Side-chain swaps in a minibinder for an actinomycete carrier domain

The starting design is a 66-residue minibinder that rests its first and third helices against its target, a carrier domain-containing protein from Actinomycetes. All structures and binding effects described here come from computation, not measurement.

Target sequence: MSVTPQDAAATVMPSLDELRGVVAEILDADAADVTDDADFMADLEVDSLMALEVVVVLEKRFGVKFSESELRQVTSLRQAHQLLDRKIPAL

Starting design: SLEAARAIRRGWDTFQRIIKLIAGVDLADDEEDDVSGLSPETASKALIANRYFIEYVQRQLAKAAQ

Predicted starting complex, target first:
């Protein structure tokens, strides 16, 4: 932590690995199983309700709001990360 | 079966967590004066969650009937 982001008040965008830990916790899954492109429903056997919980928890954790269509778009860790990137403002 | 009942209870618990998160944004602040007490966006999300939960229960009941 030689360079600290505290020199600016910026919205924190998580790394893919940080998001992996968050998503794995929500799904009660091993983080090693939540690979970047694994389909939550097809590959991890997560139902649509659990997939919805992931997105809603991300809304609260990162202070963003997702539209109805965005809630339906998330199928993988990478998709969730891309959605957050669209919602967390860049400087 | 006992396993189906447990699975439905897990789905109910998940559904309640989703609703609490969605509604907590609006309902923690008692400023809404419309009849629902929810913003249109929050209501839409709650309807999606409700549909997903109903479908989840239907799937669990179908599995239990096999």
């Amino acid at each position: 932590m030689s360079v600290t982001p505290q020199d600016a008040a910026a919205t924190v965008m998580p790394s893919l690995d940080e998001l992996r830990g968050v998503v794995a916790e929500i799904l009660d899954a091993d983080a090693a199983d939540v690979t970047d492109d694994a389909d939550f429903m097809a590959d991890l056997e997560v139902d649509s309700l659990m997939a919805l919980e992931v997105v809603v928890v991300l809304e609260k954790r990162f202070g963003v709001k997702f539209s109805e269509s965005e809630l339906r778009q998330v199928t993988s860790l990478r998709q969730a990360h891309q959605l957050l990137d669209r919602k967390i403002p860049a400087l | 079966s006992l396993e189906a009942a447990r699975a439905i209870r897990r789905g109910w618990d998940t559904f309640q967590r989703i609703i609490k998160l969605i509604a907590g944004v609006d309902l923690a602040d008692d400023e809404e004066d419309d009849v629902s007490g929810l913003s249109p966006e929050t209501a839409s999300k709650a309807l999606i969650a409700n549909r997903y939960f109903i479908e989840y229960v239907q799937r669990q009941l179908a599995k239990a009937a096999q």

On binder helix 1, Thr14, Ile18, Leu21 and Ile22 cover a largely hydrophobic target surface including Leu49, Leu52 and Val56, while Arg17 pairs with target Glu53. Helix 3 lays Tyr52, Phe53 and Tyr56 against the same leucines, with Lys45 and Ile48 reaching target Glu59 and Glu68, respectively. Each step alters the incumbent, the best binder so far.

1. Problem: Glu3 has no stable target contact, and Ser44 only grazes target Glu68. Do p.Glu3Pro and p.Ser44Glu together make the binder less effective? Solution: No, it is predicted to be far more effective, and both swaps enter the incumbent. Neither new residue holds a steady contact, but binder Arg51 gains a salt bridge to target Glu68, and binder Glu41 and Tyr52 meet target Lys65 and Arg72, respectively. Some packing elsewhere is lost. The benefit seems indirect and cannot be assigned to either swap.

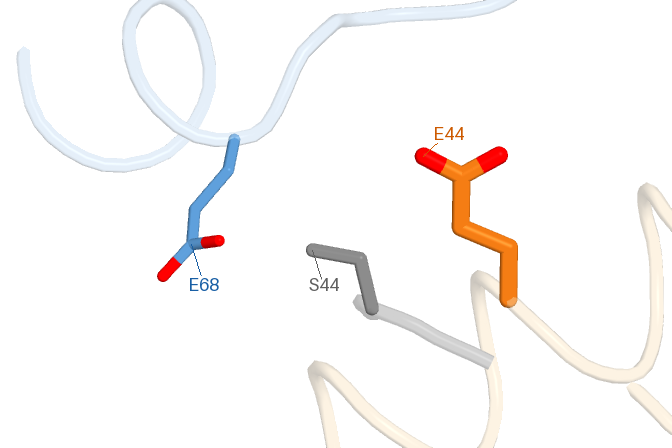
The p.Ser44Glu swap beside target Glu68, with the old side chain gray, the new one orange and the target residue blue. Each close-up shows one of several predicted models, with close polar atoms joined by dashes; some don't hold up in repeat predictions, and the text doesn't count them.

2. Problem: Binder Ile22 now just brushes target Val56 and Lys60. Assume p.Ile22Tyr is introduced. Is binding predicted to drop? Solution: Yes, it is predicted to drop, so Ile22 stays. Tyrosine does settle against target Val56, so the contacts leave the loss unexplained.

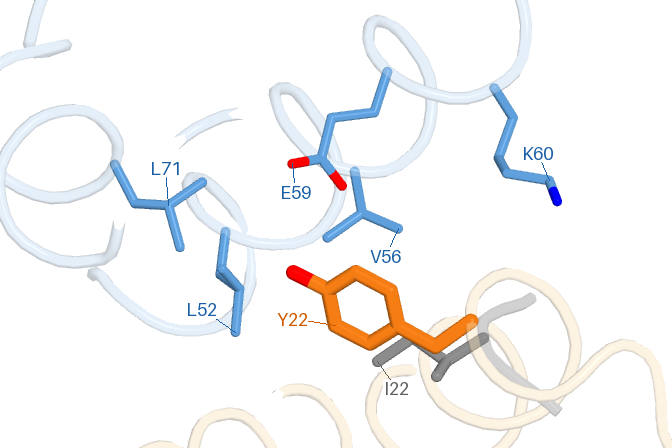
The p.Ile22Tyr swap with target Val56, Glu59 and Lys60.

3. Problem: Binder Thr14 lies against target Leu49 and Met50. Does p.Thr14Met give better affinity than the incumbent has? Solution: No, predicted affinity is poorer. Methionine keeps both neighbours, but the binder loses contacts with target Lys60 and Lys65 and a salt bridge to Arg72, while gaining packing at Val56. The longer side chain may shift how the binder sits.

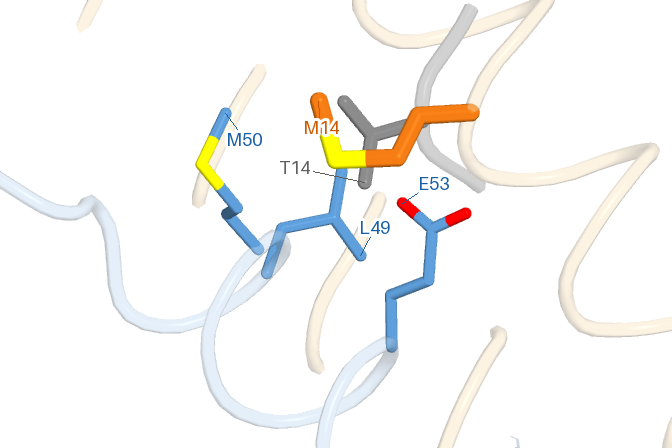
The p.Thr14Met swap with target Leu49, Met50 and Glu53.

4. Problem: Binder Tyr52 rests on target Leu52 and Arg72. Would p.Tyr52Asp be a gain or a loss for binding? Solution: A large predicted loss. The variant cannot be placed reliably on the target, so its contacts are unknown. Aspartate probably removes the ring's packing and leaves a short, charged group beside a hydrophobic surface.

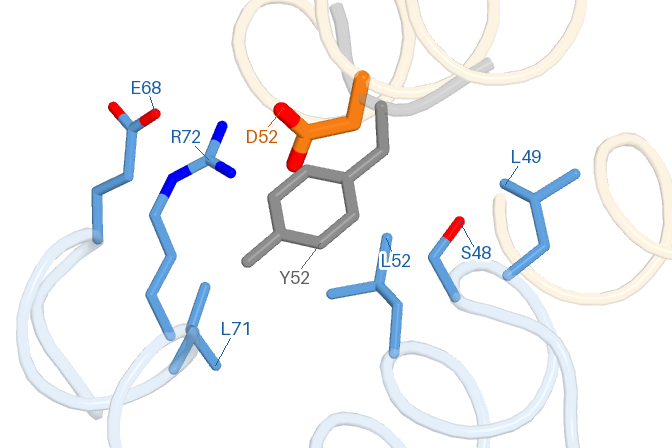
The p.Tyr52Asp variant laid onto the incumbent's pose, with target Leu52 and Arg72.

5. Problem: Binder Ile48 leans on target Glu68, and binder Phe53 on target Leu49. Is the variant with p.Ile48Asn and p.Phe53Leu an upgrade or a downgrade? Solution: A steep downgrade in predicted binding. No dependable bound arrangement emerges. One swap adds polarity and the other removes a ring, so either or both could weaken hydrophobic packing.

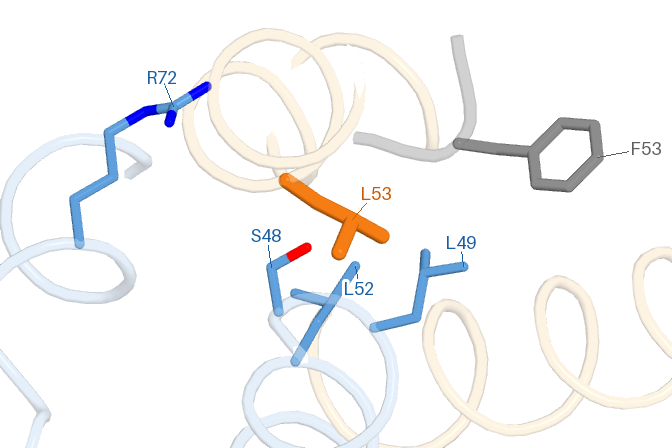
The p.Phe53Leu swap overlaid on the incumbent's pose, with target Leu49 and Leu52.

6. Problem: Binder Ile48 contacts target Glu68, while binder Ala49 scarcely reaches target Leu52. Do p.Ile48Pro and p.Ala49Tyr render the binder less effective? Solution: Yes, it is predicted to bind less well. The new tyrosine reaches target Leu52, but proline makes no lasting contact, and the salt bridge from binder Lys45 to target Glu59 disappears. Proline may disturb helix 3, though the two effects cannot be separated.

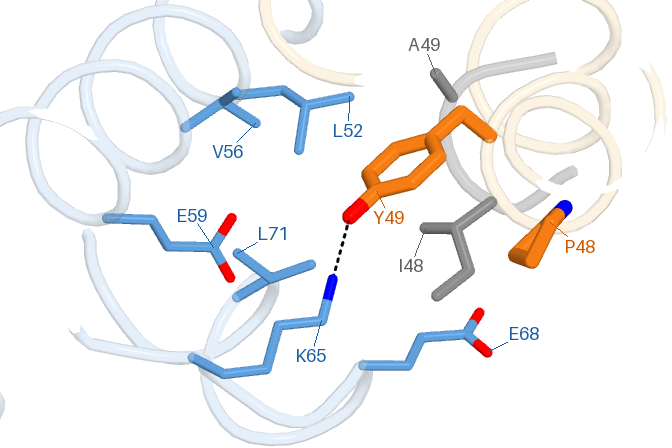
The p.Ile48Pro and p.Ala49Tyr swaps with target Leu52, Glu59 and Glu68.

7. Problem: Suppose p.Tyr52Glu replaces the binder ring that touches target Leu52 and Arg72. Is binding expected to fall? Solution: Yes, it is expected to fall. Glutamate still meets target Leu52 and hydrogen-bonds to target Ser48. The binder gains a salt bridge to target Asp47 but loses those to Glu68 and Arg72. Greater reach may explain why glutamate costs less than aspartate, without making up for the ring.

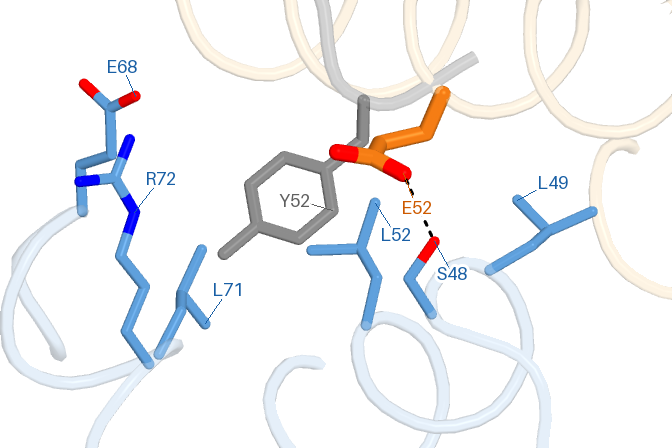
The p.Tyr52Glu swap with target Ser48, Leu52 and Arg72.

8. Problem: Binder Arg17 lies along target Glu53 and forms a salt bridge with it. Does p.Arg17Tyr improve on the incumbent's affinity? Solution: No, computed affinity is far poorer. Tyrosine still touches that glutamate but cannot pair with its charge, and contacts elsewhere rearrange, with binder Arg51 losing its bridge to target Glu68. The missing positive charge is the likely cause.

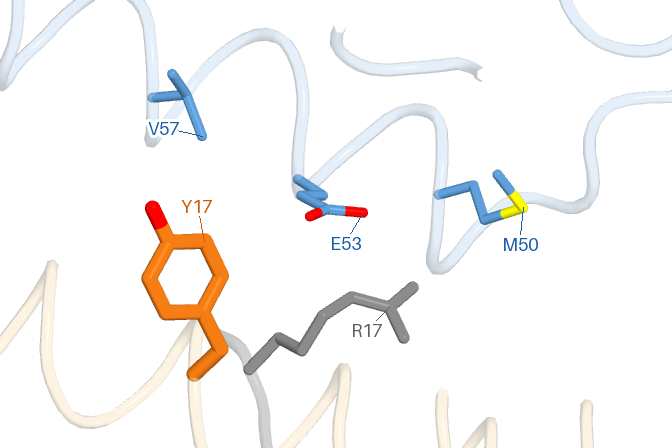
The p.Arg17Tyr swap with target Met50, Glu53 and Val57.

9. Problem: Binder Lys45 forms a salt bridge with target Glu59 and a hydrogen bond to the backbone of target Phe66. Would p.Lys45Ser be a gain or a loss? Solution: A predicted gain for binding, and Ser45 joins the incumbent. Serine gives up both interactions and only skims target Lys65, so the contacts do not account for the result. Perhaps confining lysine and stripping away its water costs more than its bonds repay.

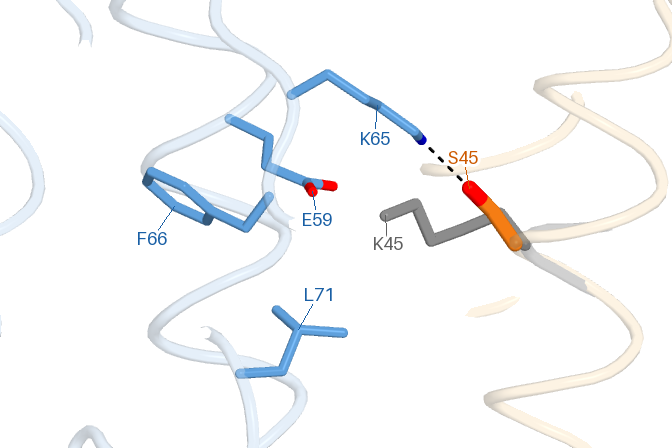
The p.Lys45Ser swap with target Glu59, Lys65 and Phe66.

10. Problem: Binder Arg51 pairs with the charge of target Glu68. For binding, is p.Arg51Phe an upgrade or a downgrade? Solution: A predicted downgrade. Phenylalanine makes only glancing contact with target Glu68 and Arg72, apparently too little to replace the salt bridge.

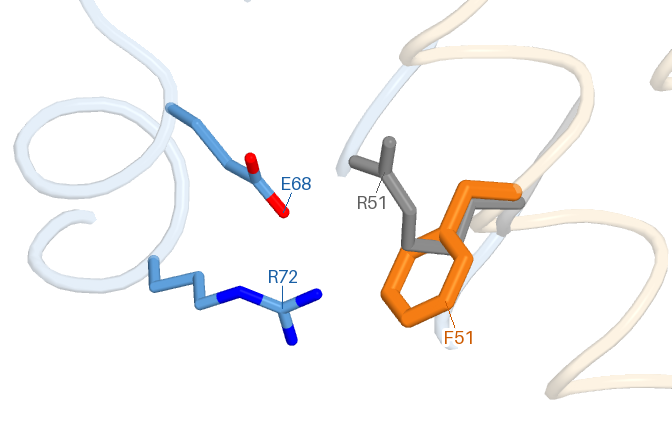
The p.Arg51Phe swap with target Glu68 and Arg72.

11. Problem: Binder Ser45 lightly touches target Lys65. Does p.Ser45Tyr make the binder less effective? Solution: Yes, modelled binding weakens. Tyrosine nestles against target Val56, Glu59 and Leu71 and hydrogen-bonds to the glutamate. Like lysine, it makes richer contacts than serine yet fares worse, suggesting that this position suits a small side chain.

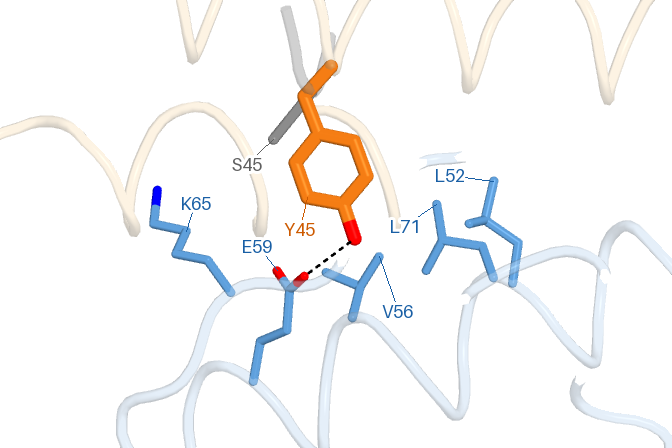
The p.Ser45Tyr swap with target Val56, Glu59 and Leu71.

12. Problem: Assume p.Tyr52Phe removes the hydroxyl from the binder ring lying on target Leu52 and Arg72. Is binding predicted to drop? Solution: No, it is predicted to stay about level, and the incumbent keeps tyrosine. Phenylalanine retains both contacts and adds target Leu71. Alongside the acidic swaps, this suggests that the ring matters and the hydroxyl is dispensable.

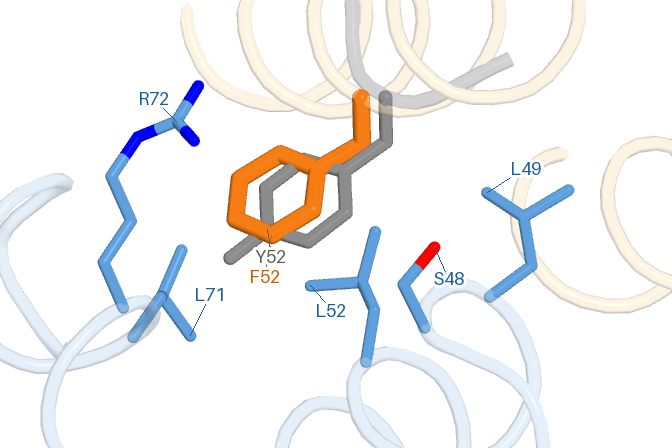
The p.Tyr52Phe swap with target Leu52, Leu71 and Arg72.

13. Problem: Binder Glu41 sits against target Lys65. Does p.Glu41Asp give better affinity? Solution: No, predicted affinity is about equal, so Glu41 stays. The shorter aspartate hardly reaches that lysine, but binder Glu44 forms a salt bridge with it, which may compensate.

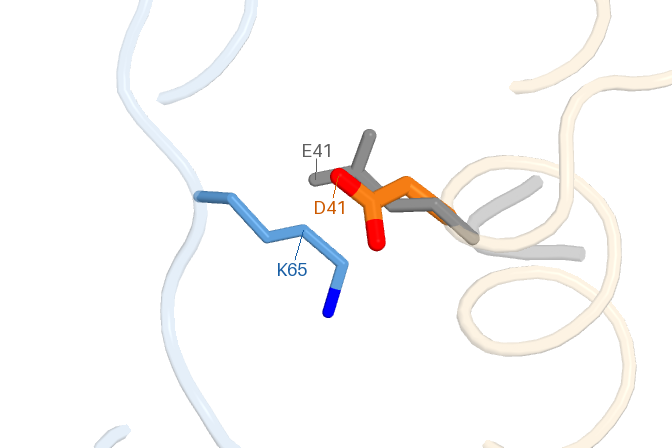
The p.Glu41Asp swap with target Lys65.

14. Problem: Binder Thr14 touches target Leu49, Met50 and Glu53, and binder Tyr52 touches target Leu52 and Arg72. Would p.Thr14Arg with p.Tyr52Phe be a gain or a loss? Solution: A loss in predicted binding. Both positions keep their partners, and arginine forms a salt bridge with target Glu53. Because p.Tyr52Phe alone is roughly neutral, arginine is probably responsible. Like methionine, it may be too long for this spot.

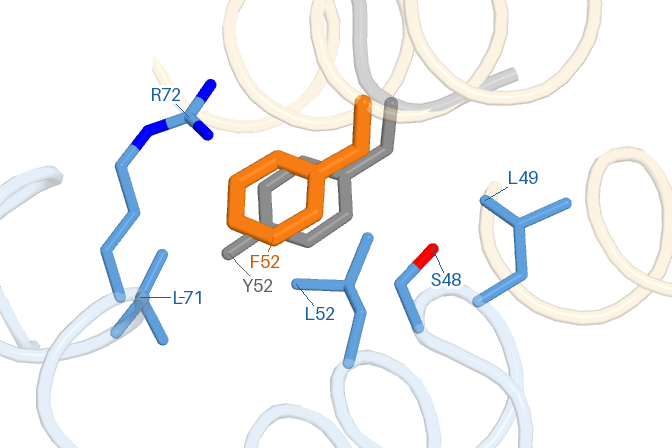
The p.Tyr52Phe swap of this pair, with target Leu49, Leu52 and Arg72.

15. Problem: Binder Ile48 presses against target Glu68. Is p.Ile48Lys an upgrade or a downgrade for binding? Solution: A severe predicted downgrade. The model finds no trustworthy placement for this binder. Although lysine could in principle pair with glutamate, the position may need nonpolar packing against the carbon portion of that side chain.

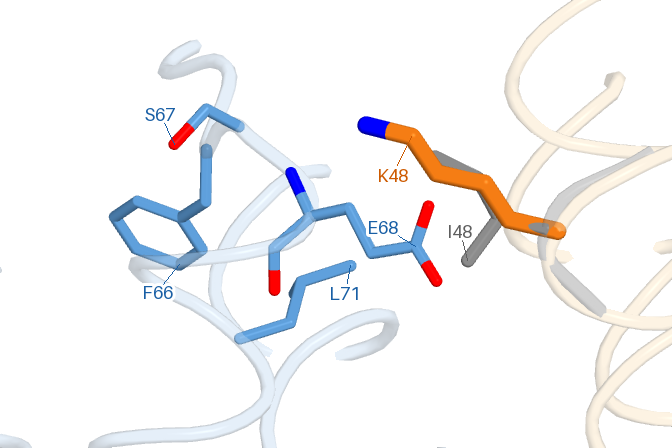
The p.Ile48Lys variant laid onto the incumbent's pose, with target Glu68 and Leu71.

16. Problem: Does p.Ile48Val, which shortens the binder side chain resting on target Glu68, make the binder less effective? Solution: No, it is predicted to be about equally effective, and Ile48 stays. Valine preserves the contact. Unlike asparagine, proline and lysine, it shares isoleucine's branched, nonpolar shape, which is probably what this position needs.

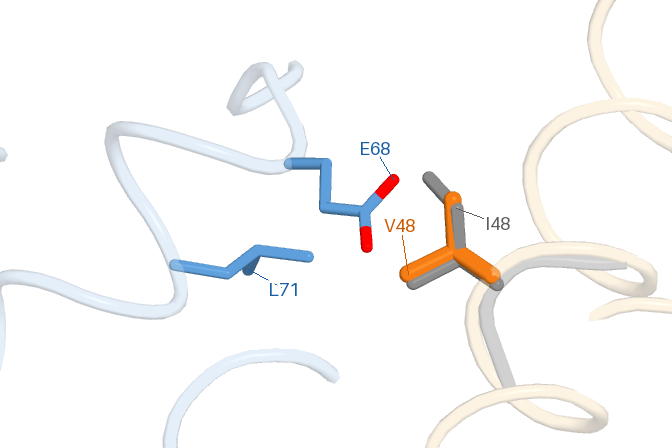
The p.Ile48Val swap with target Glu68 and Leu71.

The best design overall is the incumbent from step 9. It carries p.Glu3Pro, p.Ser44Glu and p.Lys45Ser, has a confidently modelled interface, and is predicted to bind far better than the start.

Final design: SLPAARAIRRGWDTFQRIIKLIAGVDLADDEEDDVSGLSPETAESALIANRYFIEYVQRQLAKAAQ

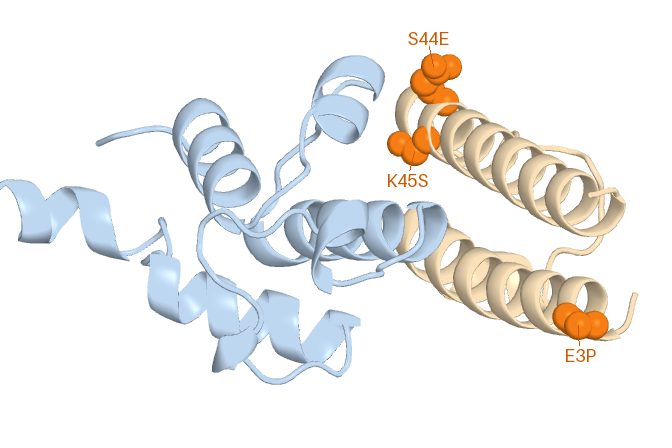
The whole final complex, with the target pale blue, the binder pale orange and the side chains that differ from the start as orange spheres.

The predictions favor a binder that covers target Leu49, Leu52 and Val56 with Thr14, Ile18 and Leu21 from helix 1 and the rings of Tyr52, Phe53 and Tyr56 from helix 3. Complementary charges border this patch: binder Arg17, Arg51 and Glu55 pair with target Glu53, Glu68 and Arg72, respectively. Among the binder variants tried, they favor threonine at 14, either acid at 41, a small serine at 45, isoleucine or valine at 48, and tyrosine or phenylalanine at 52, with Pro3 and Glu44 supported only as a pair. They disfavor long side chains at 14, tyrosine at 22 or 45, lysine at 45 or 48, acids at 52, and aromatic rings in place of Arg17 or Arg51.